The starting design was an antibody Fv, made of a heavy chain (HC) and a light chain (LC) variable domain, modelled over a short helix and the neighbouring loops and strands of an SH3 domain-containing protein from Streptomyces. All structures and binding effects described here were computed, not measured.

Target sequence: MNTRSLTRVAATAAALAATVLIASPTAASAAPAAPRTAPARAALTSVYIWATGVNVRHDGADADCVFYPSRGTCPTVVATVSRTTAQAHCQREGETIRDSGYSNRWWTLVELADGRVGWVNNIYIQGGEKIAGVPDCSW

Starting design: VH: QVQLVQSGAEVKKPGASVKVSCKAFGYTSTNKRIHWVRQAPGQGLEWVGWIRLNSGDTNYAQKFQGRVTMTRDTSISTAYMELSRLRSDDTAVYYCARLVFDVFGPTVSAYWGQGTMVTVSS VL: DIQMTQSPSSVSASVGDRVTIACRASQSTNGLRNWYQQRPGKAPQLLIYAADKLQSGVPSRFSGSGSGTDFTLTINSLQPEDFATYYCQQSYESIQTFGGGTKLEIK

Modelled complex:
Amino acid sequence: MNTRSLTRVAATAAALAATVLIASPTAASAAPAAPRTAPARAALTSVYIWATGVNVRHDGADADCVFYPSRGTCPTVVATVSRTTAQAHCQREGETIRDSGYSNRWWTLVELADGRVGWVNNIYIQGGEKIAGVPDCSW
Amino acid sequence: QVQLVQSGAEVKKPGASVKVSCKAFGYTSTNKRIHWVRQAPGQGLEWVGWIRLNSGDTNYAQKFQGRVTMTRDTSISTAYMELSRLRSDDTAVYYCARLVFDVFGPTVSAYWGQGTMVTVSS
Amino acid sequence: DIQMTQSPSSVSASVGDRVTIACRASQSTNGLRNWYQQRPGKAPQLLIYAADKLQSGVPSRFSGSGSGTDFTLTINSLQPEDFATYYCQQSYESIQTFGGGTKLEIK
Repeated sequence: MNTRSLTRVAATAAALAATVLIASPTAASAAPAAPRTAPARAALTSVYIWATGVNVRHDGADADCVFYPSRGTCPTVVATVSRTTAQAHCQREGETIRDSGYSNRWWTLVELADGRVGWVNNIYIQGGEKIAGVPDCSW
Repeated sequence: QVQLVQSGAEVKKPGASVKVSCKAFGYTSTNKRIHWVRQAPGQGLEWVGWIRLNSGDTNYAQKFQGRVTMTRDTSISTAYMELSRLRSDDTAVYYCARLVFDVFGPTVSAYWGQGTMVTVSS
Repeated sequence: DIQMTQSPSSVSASVGDRVTIACRASQSTNGLRNWYQQRPGKAPQLLIYAADKLQSGVPSRFSGSGSGTDFTLTINSLQPEDFATYYCQQSYESIQTFGGGTKLEIK
């Protein structure tokens, strides 16, 4: 659980992110099949977790985890993922992670395909220090 | 509704220890921090530290390192704070507290115990 | 260590007055910034969270603002029940830091 293989891949894997991010939401939009009875959820930004053995972290509704994401404030690993797409809710500054000569203070709240939600440090997400198209958390 | 209920007032002599309890009622989630905050008479609020109920992990303010021990008993949803080698300036009301935040529909609830007066006197 | 400096330490005001209380963090963080009201003999109660959001049941005469290092609590049109002590607080990396408090007294 706490031991994971982290591949030192330069952020220059941007070519993979470009091809994944070009999946325009407008091309796949079919008419909604059913009327809304609750407010429609805003479309999330797709992000790519490029590394292997990446812990997705949360701590329920604990304010310390929510307002300052870190390994210490969010000790619960809700999933470990590798080289996979996730849906990004928002990003927020937290603990600076330093790994393999890189560092990043930004964390993204991601939703996995099976609905699990947690924080991932942006060092493991394809893109820049802040991920383009992912809004800041509104809190 | 979460409610935090603390143990009763304590009178101690210098050099003794005190252990204060904080029982949570209405708890539905187990991964929460319980913070301890004290307030000497006529003074402001001072953070002592926290304990996480499910794991027992702790973090203490530097001032209290070596004198405070926080524990918990998850079977009864209770956190404990023990302060040792008491001195007169440890006389204070000791509160337990927690803050709950819903990230998807931001609302906040703050819950404080009623406080436990600890008096240290000869 | 982050320190919270709160000013003034006390203020004397009349019902109907507008009062502003300031809090300054020793460094800028993205931590949770809160304001508490404490009546004599009672536990503190949350008033404002995340710098500017009113806790449920708090009258609209209370407002908070600020970012970076500087935060304020404003009380418009003071009411008799507003005479209490107010604390700013930050939760950052699980560490709680309180301001020294502001005692609001009736003139």

Numbering is sequential along each chain, and binder residues carry an HC or LC label. On one side of the site, HC Arg33 and HC Arg52 formed salt bridges with an acidic patch of target Asp59, Asp62 and Asp64. On the other, HC Phe101 and HC Val103 of CDR-H3 covered a hydrophobic surface of target Ala63, Val66, Phe67 and Trp139, while HC Phe104 reached target His89 and Val117. The light chain met target Asp64, Phe67 and Tyr68 and extended to target Arg92 and Glu93.

The first design changed LC Asn30 to Gln in CDR-L1 and LC Glu93 to Asn in CDR-L3. The asparagine had hydrogen bonded with target Arg92 and Glu93, and the glutamate with target Tyr68. Under these changes, predicted affinity went down, and the start remained the working design. The variant could not be placed reliably on the target, so its contacts offered no explanation.

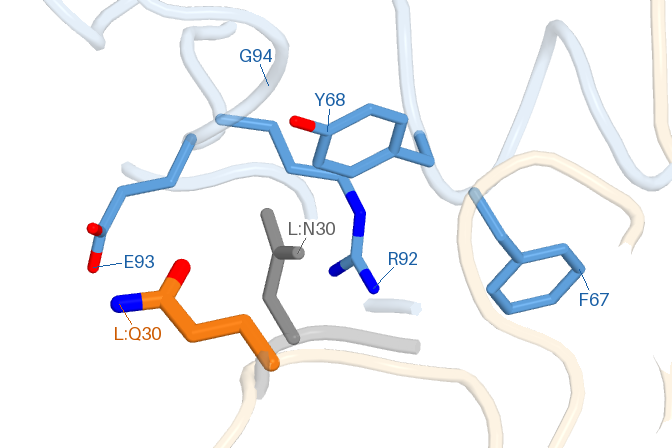
LC Asn30 to Gln is overlaid on the earlier pose near target Arg92 and Glu93, with the old side chain gray, the new one orange and target residues blue. These views use one predicted model apiece and draw its polar contacts as dashes; the text goes by what most predictions agree on, which may be fewer bonds.

The second design changed HC Val100 to Thr, at a CDR-H3 position that only grazed target Ala61. This variant was expected to bind more weakly than the working design and was set aside. Threonine is similar in shape but more polar; without a dependable pose, the cause remained unclear.

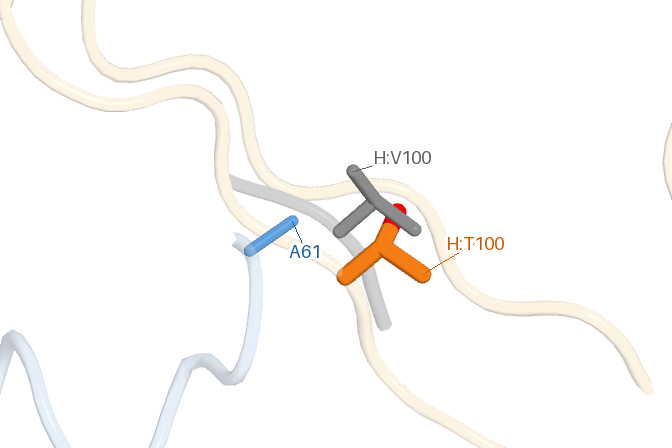
HC Val100 to Thr is shown beside target Ala61.

The third design combined HC Val100 to Thr with HC Arg33 to Lys in CDR-H1. The arginine had paired with target Asp62 and Asp64 and hydrogen bonded to the backbone of target Gly72 and Thr73. With both changes in place, the Fv was predicted to bind more tightly and became the working design. The pose shifted: lysine kept the salt bridges, threonine packed against target Ala61, and HC Arg52 took over the bond to target Gly72. Because the threonine alone had fared worse, the gain appeared to depend on lysine, perhaps because its smaller charged tip let the loops resettle.

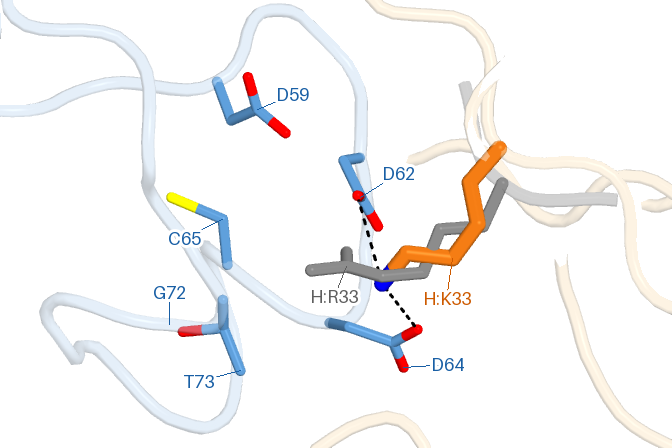
HC Arg33 to Lys is shown with target Asp62, Asp64, Gly72 and Thr73.

Next came LC Gln96 to Trp in CDR-L3, where the glutamine had made no lasting target contact. The variant's computed binding outperformed the working design, and the change was kept. Tryptophan only brushed target Asp64, but HC Arg98 gained a salt bridge to target Asp62, while LC Asn30 lost its hydrogen bonds. The large ring may have acted indirectly by bracing nearby loops.

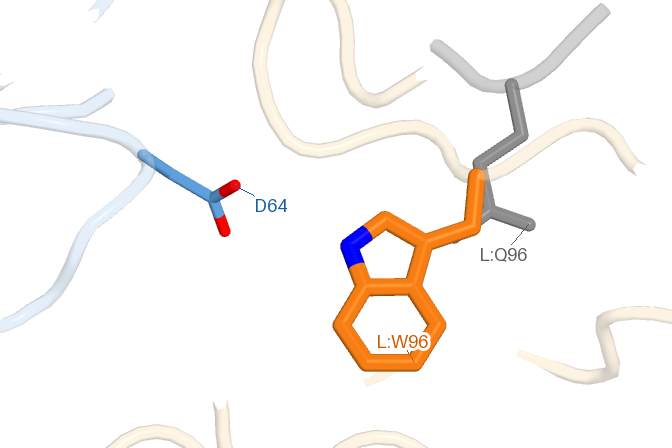
LC Gln96 to Trp is shown near target Asp64.

The fifth design changed HC Thr100 to Met and HC Phe101 to Trp. The threonine had rested on target Ala61, and the phenylalanine on the hydrophobic surface. Modelled affinity fell under this pair, which was dropped. Tryptophan kept the same partners, but methionine made only glancing contact, and the pose moved. HC Leu99 lost a backbone hydrogen bond to target Ala63, although HC Asn31 and LC Asn30 regained hydrogen bonds. Extra bulk at either position may have displaced CDR-H3.

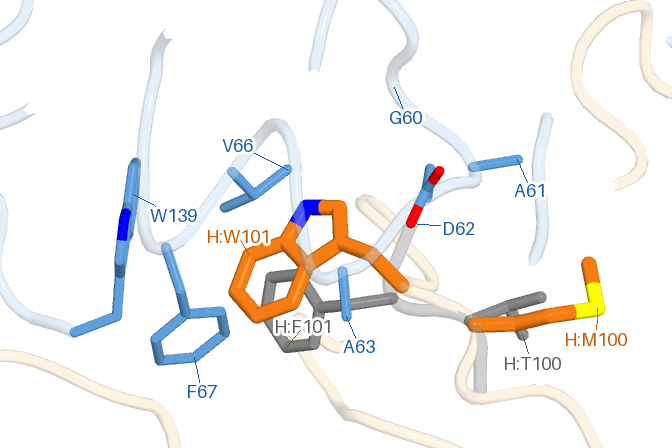
HC Thr100 to Met and HC Phe101 to Trp are shown near target Ala61, Phe67 and Trp139, with the old binder overlaid on the new pose.

The sixth design changed HC Asp102 to Val and LC Tyr92 to Met. The aspartate had no regular partner on the target, whereas the tyrosine packed against and hydrogen bonded to target Tyr68. The variant was expected to show weaker binding and was not retained. Valine likewise found no partner, methionine kept the packing without the hydrogen bond, and HC Leu99 stopped packing against target Ala63. Loss of the tyrosine's polar ring was a plausible cause, though it was not tested alone.

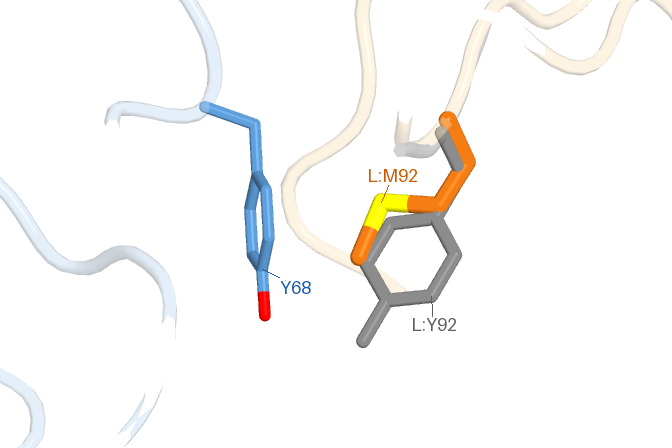
LC Tyr92 to Met is shown beside target Tyr68.

The seventh design changed LC Ser94 to Gly, removing a CDR-L3 side chain that lay against target Asp64. With glycine in place, the Fv was modelled to bind more tightly, and it became the working design. Glycine only skimmed target Asp64 and Thr73, but hydrogen bonds appeared from LC Trp96 to target Asp64, LC Asn30 to target Arg92, and LC Lys53 to the backbone of target Ser138. Its small size and backbone freedom probably helped the light chain settle.

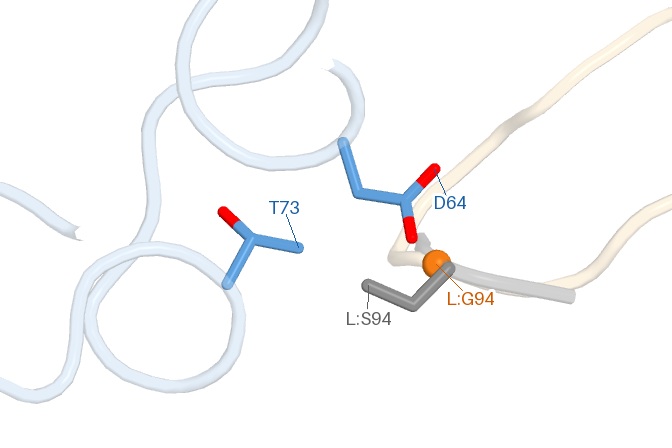
LC Ser94 to Gly is shown with target Asp64 and Thr73.

In the same loop, the eighth design changed LC Ser91 to Arg and LC Tyr92 to Ile. The old residues had hydrogen bonded to target Asp64 and Tyr68, respectively. Predicted binding fell far short of the working design, and neither change was kept. Arginine formed a salt bridge with target Asp64, but LC Trp96 lost its bond there and LC Ala50 came away from target Phe67. Isoleucine retained only packing. Crowding by arginine, the missing tyrosine bond, or both could have been responsible.

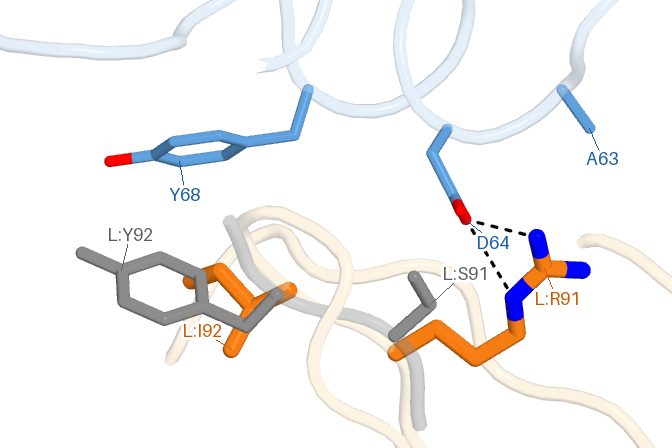
LC Ser91 to Arg and LC Tyr92 to Ile are shown with target Ala63, Asp64 and Tyr68.

The ninth design changed HC Asn31 to Tyr and HC Phe101 to Tyr. The asparagine by then had no persistent contact, while the phenylalanine still covered the hydrophobic surface. Predicted affinity held roughly steady, so the working design stood. HC Tyr31 reached target Thr76, and HC Tyr101 kept the old contacts except target Ala63, while LC Lys53 lost its hydrogen bond. Small gains and losses may have cancelled.

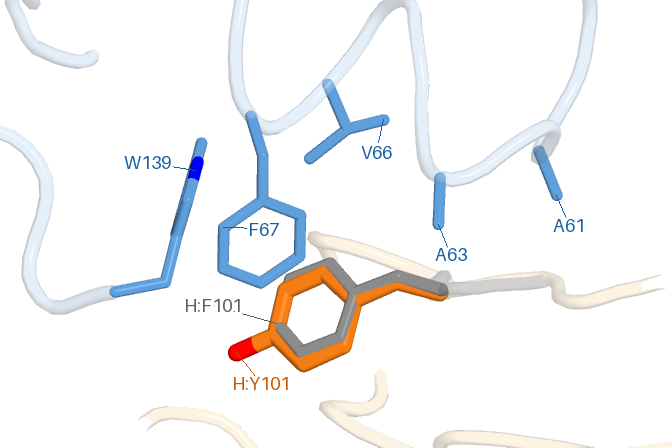
HC Phe101 to Tyr is shown among target Ala63, Val66, Phe67 and Trp139.

The tenth design changed LC Ala50 to Thr in CDR-L2 and LC Glu93 to Gln. The alanine had touched target Phe67, and the glutamate had packed against and hydrogen bonded to target Tyr68. The variant was expected to bind more strongly, and both changes were carried forward. The new residues kept those contacts, while LC Lys53 and LC Trp96 lost hydrogen bonds, so the contacts did not explain the gain. Fuller packing by threonine or less negative charge near an acidic site may have helped.

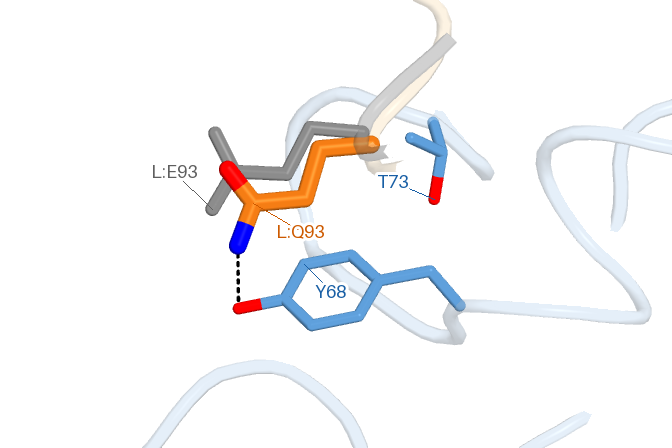
LC Glu93 to Gln is shown near target Tyr68 and Thr73, with the old binder overlaid on the new pose.

The eleventh design changed HC Lys33 to Phe, replacing the residue that bridged target Asp62 and Asp64. With this substitution, the Fv was predicted to bind far more loosely, and lysine stayed. In a shifted pose, phenylalanine lay against target Asp62, Thr73 and Pro75, and its backbone hydrogen bonded to that aspartate. The penalty probably came from placing an uncharged ring beside carboxylates that had lost a positive partner.

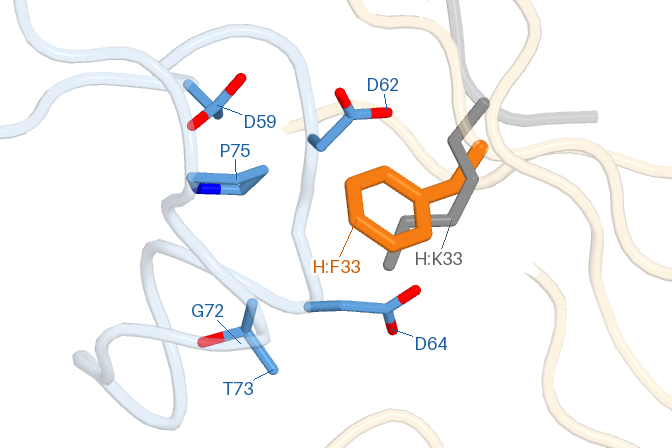
HC Lys33 to Phe is shown with target Asp62, Asp64, Thr73 and Pro75.

The twelfth design changed HC Ser109 to Asp and LC Gly31 to Pro. The serine had no stable target contact, and the glycine lightly touched target Phe67. Computed binding underperformed the working design, and the pair was discarded. Contacts at both positions were unchanged, but LC Asn30 no longer packed against target Arg92. Proline may have constrained CDR-L1, or the added negative charge may have been unfavorable.

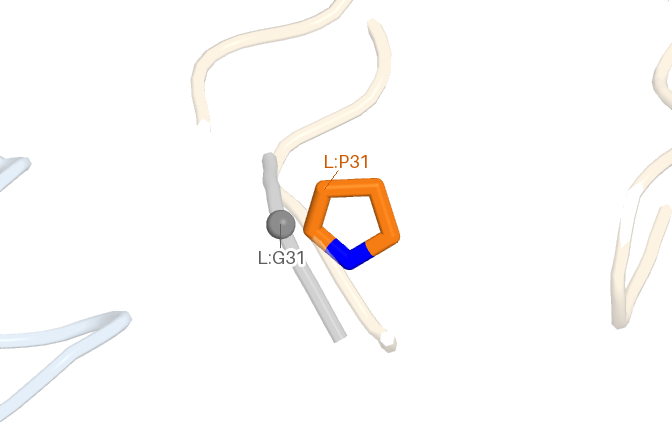
LC Gly31 to Pro is shown with no target residue near enough to be drawn.

The thirteenth design changed LC Trp96 to Lys, where the ring had been in marginal contact with target Asp64. Under this change, predicted affinity dropped sharply, and tryptophan was retained. Lysine formed a salt bridge with target Asp64, and HC Arg52 gained one with target Asp62. However, HC His35, HC Arg98 and HC Leu99 lost their bonds to target Asp64, Asp62 and Ala63, respectively. The new charge apparently could not replace the ring's support for this network and may have competed with it.

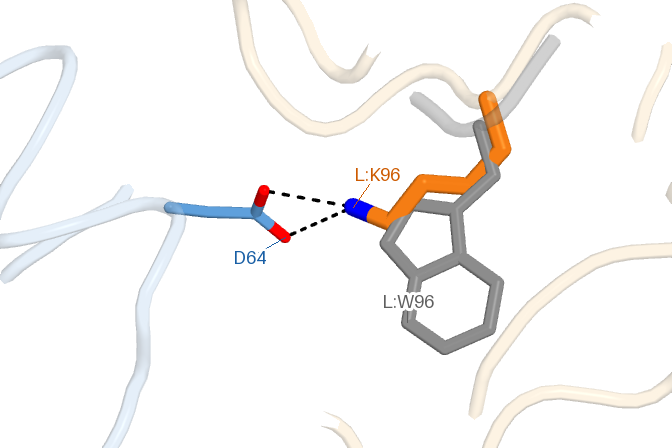
LC Trp96 to Lys is shown beside target Asp64.

The fourteenth design changed HC Val108 to Leu, at a CDR-H3 position that had not consistently reached the target. This variant was expected to show stronger binding and became the working design. Leucine made light contact with target Ala63 and Phe67, suggesting that its extra length filled space at the edge of the hydrophobic surface.

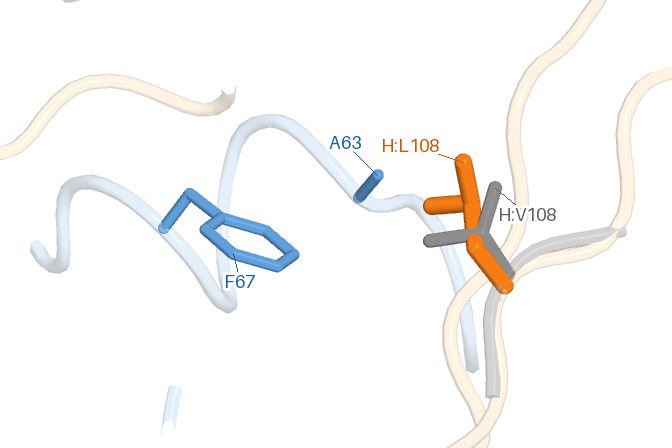
HC Val108 to Leu is shown near target Ala63 and Phe67.

The fifteenth design changed HC Phe104 to Leu and LC Ser91 to Arg. The phenylalanine had lain against target His89 and Val117, and the serine had hydrogen bonded to target Asp64. With both substitutions, the Fv was modelled to bind much more loosely and was set aside. Leucine held no steady contact, probably for lack of reach, while arginine paired with target Asp64 and pressed against target Ala63. Both designs containing this arginine fared far worse, which cast suspicion on it without isolating its effect.

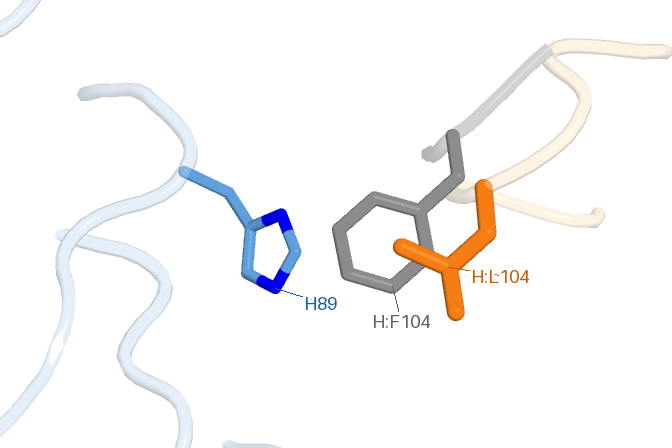
HC Phe104 to Leu is shown near target His89, with the old binder overlaid on the new pose.

The sixteenth design changed HC Val103 to Arg, where valine had nestled among target Val66, Leu109 and Trp139. Its predicted binding trailed the working design, so valine stayed. Arginine kept the latter two partners but lost target Val66. HC Arg98, HC Thr100 and HC Phe104 also lost contacts, although HC Lys33 regained a salt bridge to target Asp62. A long, charged side chain probably fitted this nonpolar spot poorly and disturbed CDR-H3.

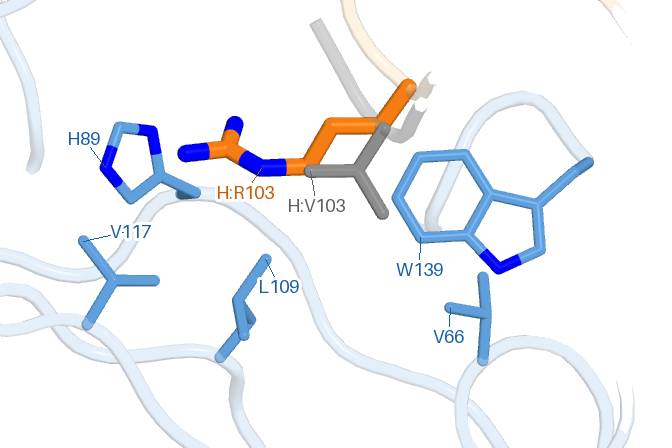
HC Val103 to Arg is shown among target Val66, Leu109 and Trp139.

The fourteenth design was the best overall, with predicted binding far better than the start. It carried HC Arg33 to Lys, HC Val100 to Thr, HC Val108 to Leu, LC Ala50 to Thr, LC Glu93 to Gln, LC Ser94 to Gly and LC Gln96 to Trp.

Final design: VH: QVQLVQSGAEVKKPGASVKVSCKAFGYTSTNKKIHWVRQAPGQGLEWVGWIRLNSGDTNYAQKFQGRVTMTRDTSISTAYMELSRLRSDDTAVYYCARLTFDVFGPTLSAYWGQGTMVTVSS VL: DIQMTQSPSSVSASVGDRVTIACRASQSTNGLRNWYQQRPGKAPQLLIYTADKLQSGVPSRFSGSGSGTDFTLTINSLQPEDFATYYCQQSYQGIWTFGGGTKLEIK

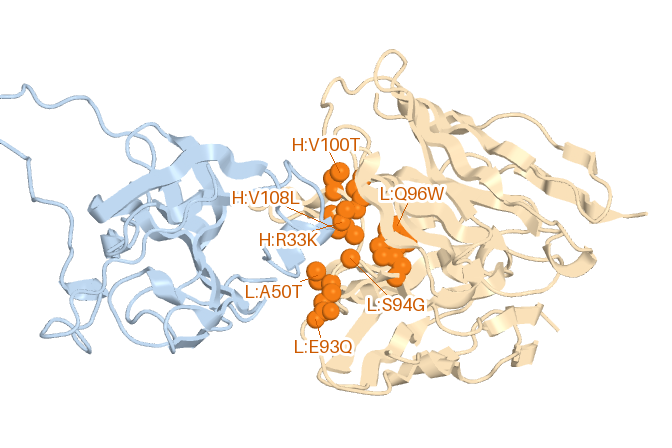
The final complex is shown with the target pale blue, the binder pale orange and the side chains that differ from the start as orange spheres.

Against target Asp59, Asp62 and Asp64, the predictions favored positive charges at HC Lys33, HC Arg52 and HC Arg98, supported by hydrogen bonds from HC His35 and LC Ser91. For the hydrophobic surface around target Val66, Phe67 and Trp139, they favored an aromatic ring at HC Phe101 and aliphatic side chains at HC Val103 and HC Leu108, with HC Phe104 reaching target His89 and Val117. Target Tyr68 was best matched by LC Tyr92 and LC Gln93, neutral residues able both to pack and to hydrogen bond. Bulky LC Trp96 and small LC Gly94 each improved predicted binding despite little direct contact.

The predictions disfavored an aromatic ring in place of HC Lys33, a long charged residue in place of HC Val103, and extra positive charge beside target Asp64 at LC position 96 and probably LC position 91. A new salt bridge there appeared to be worth less than the surrounding contacts it displaced.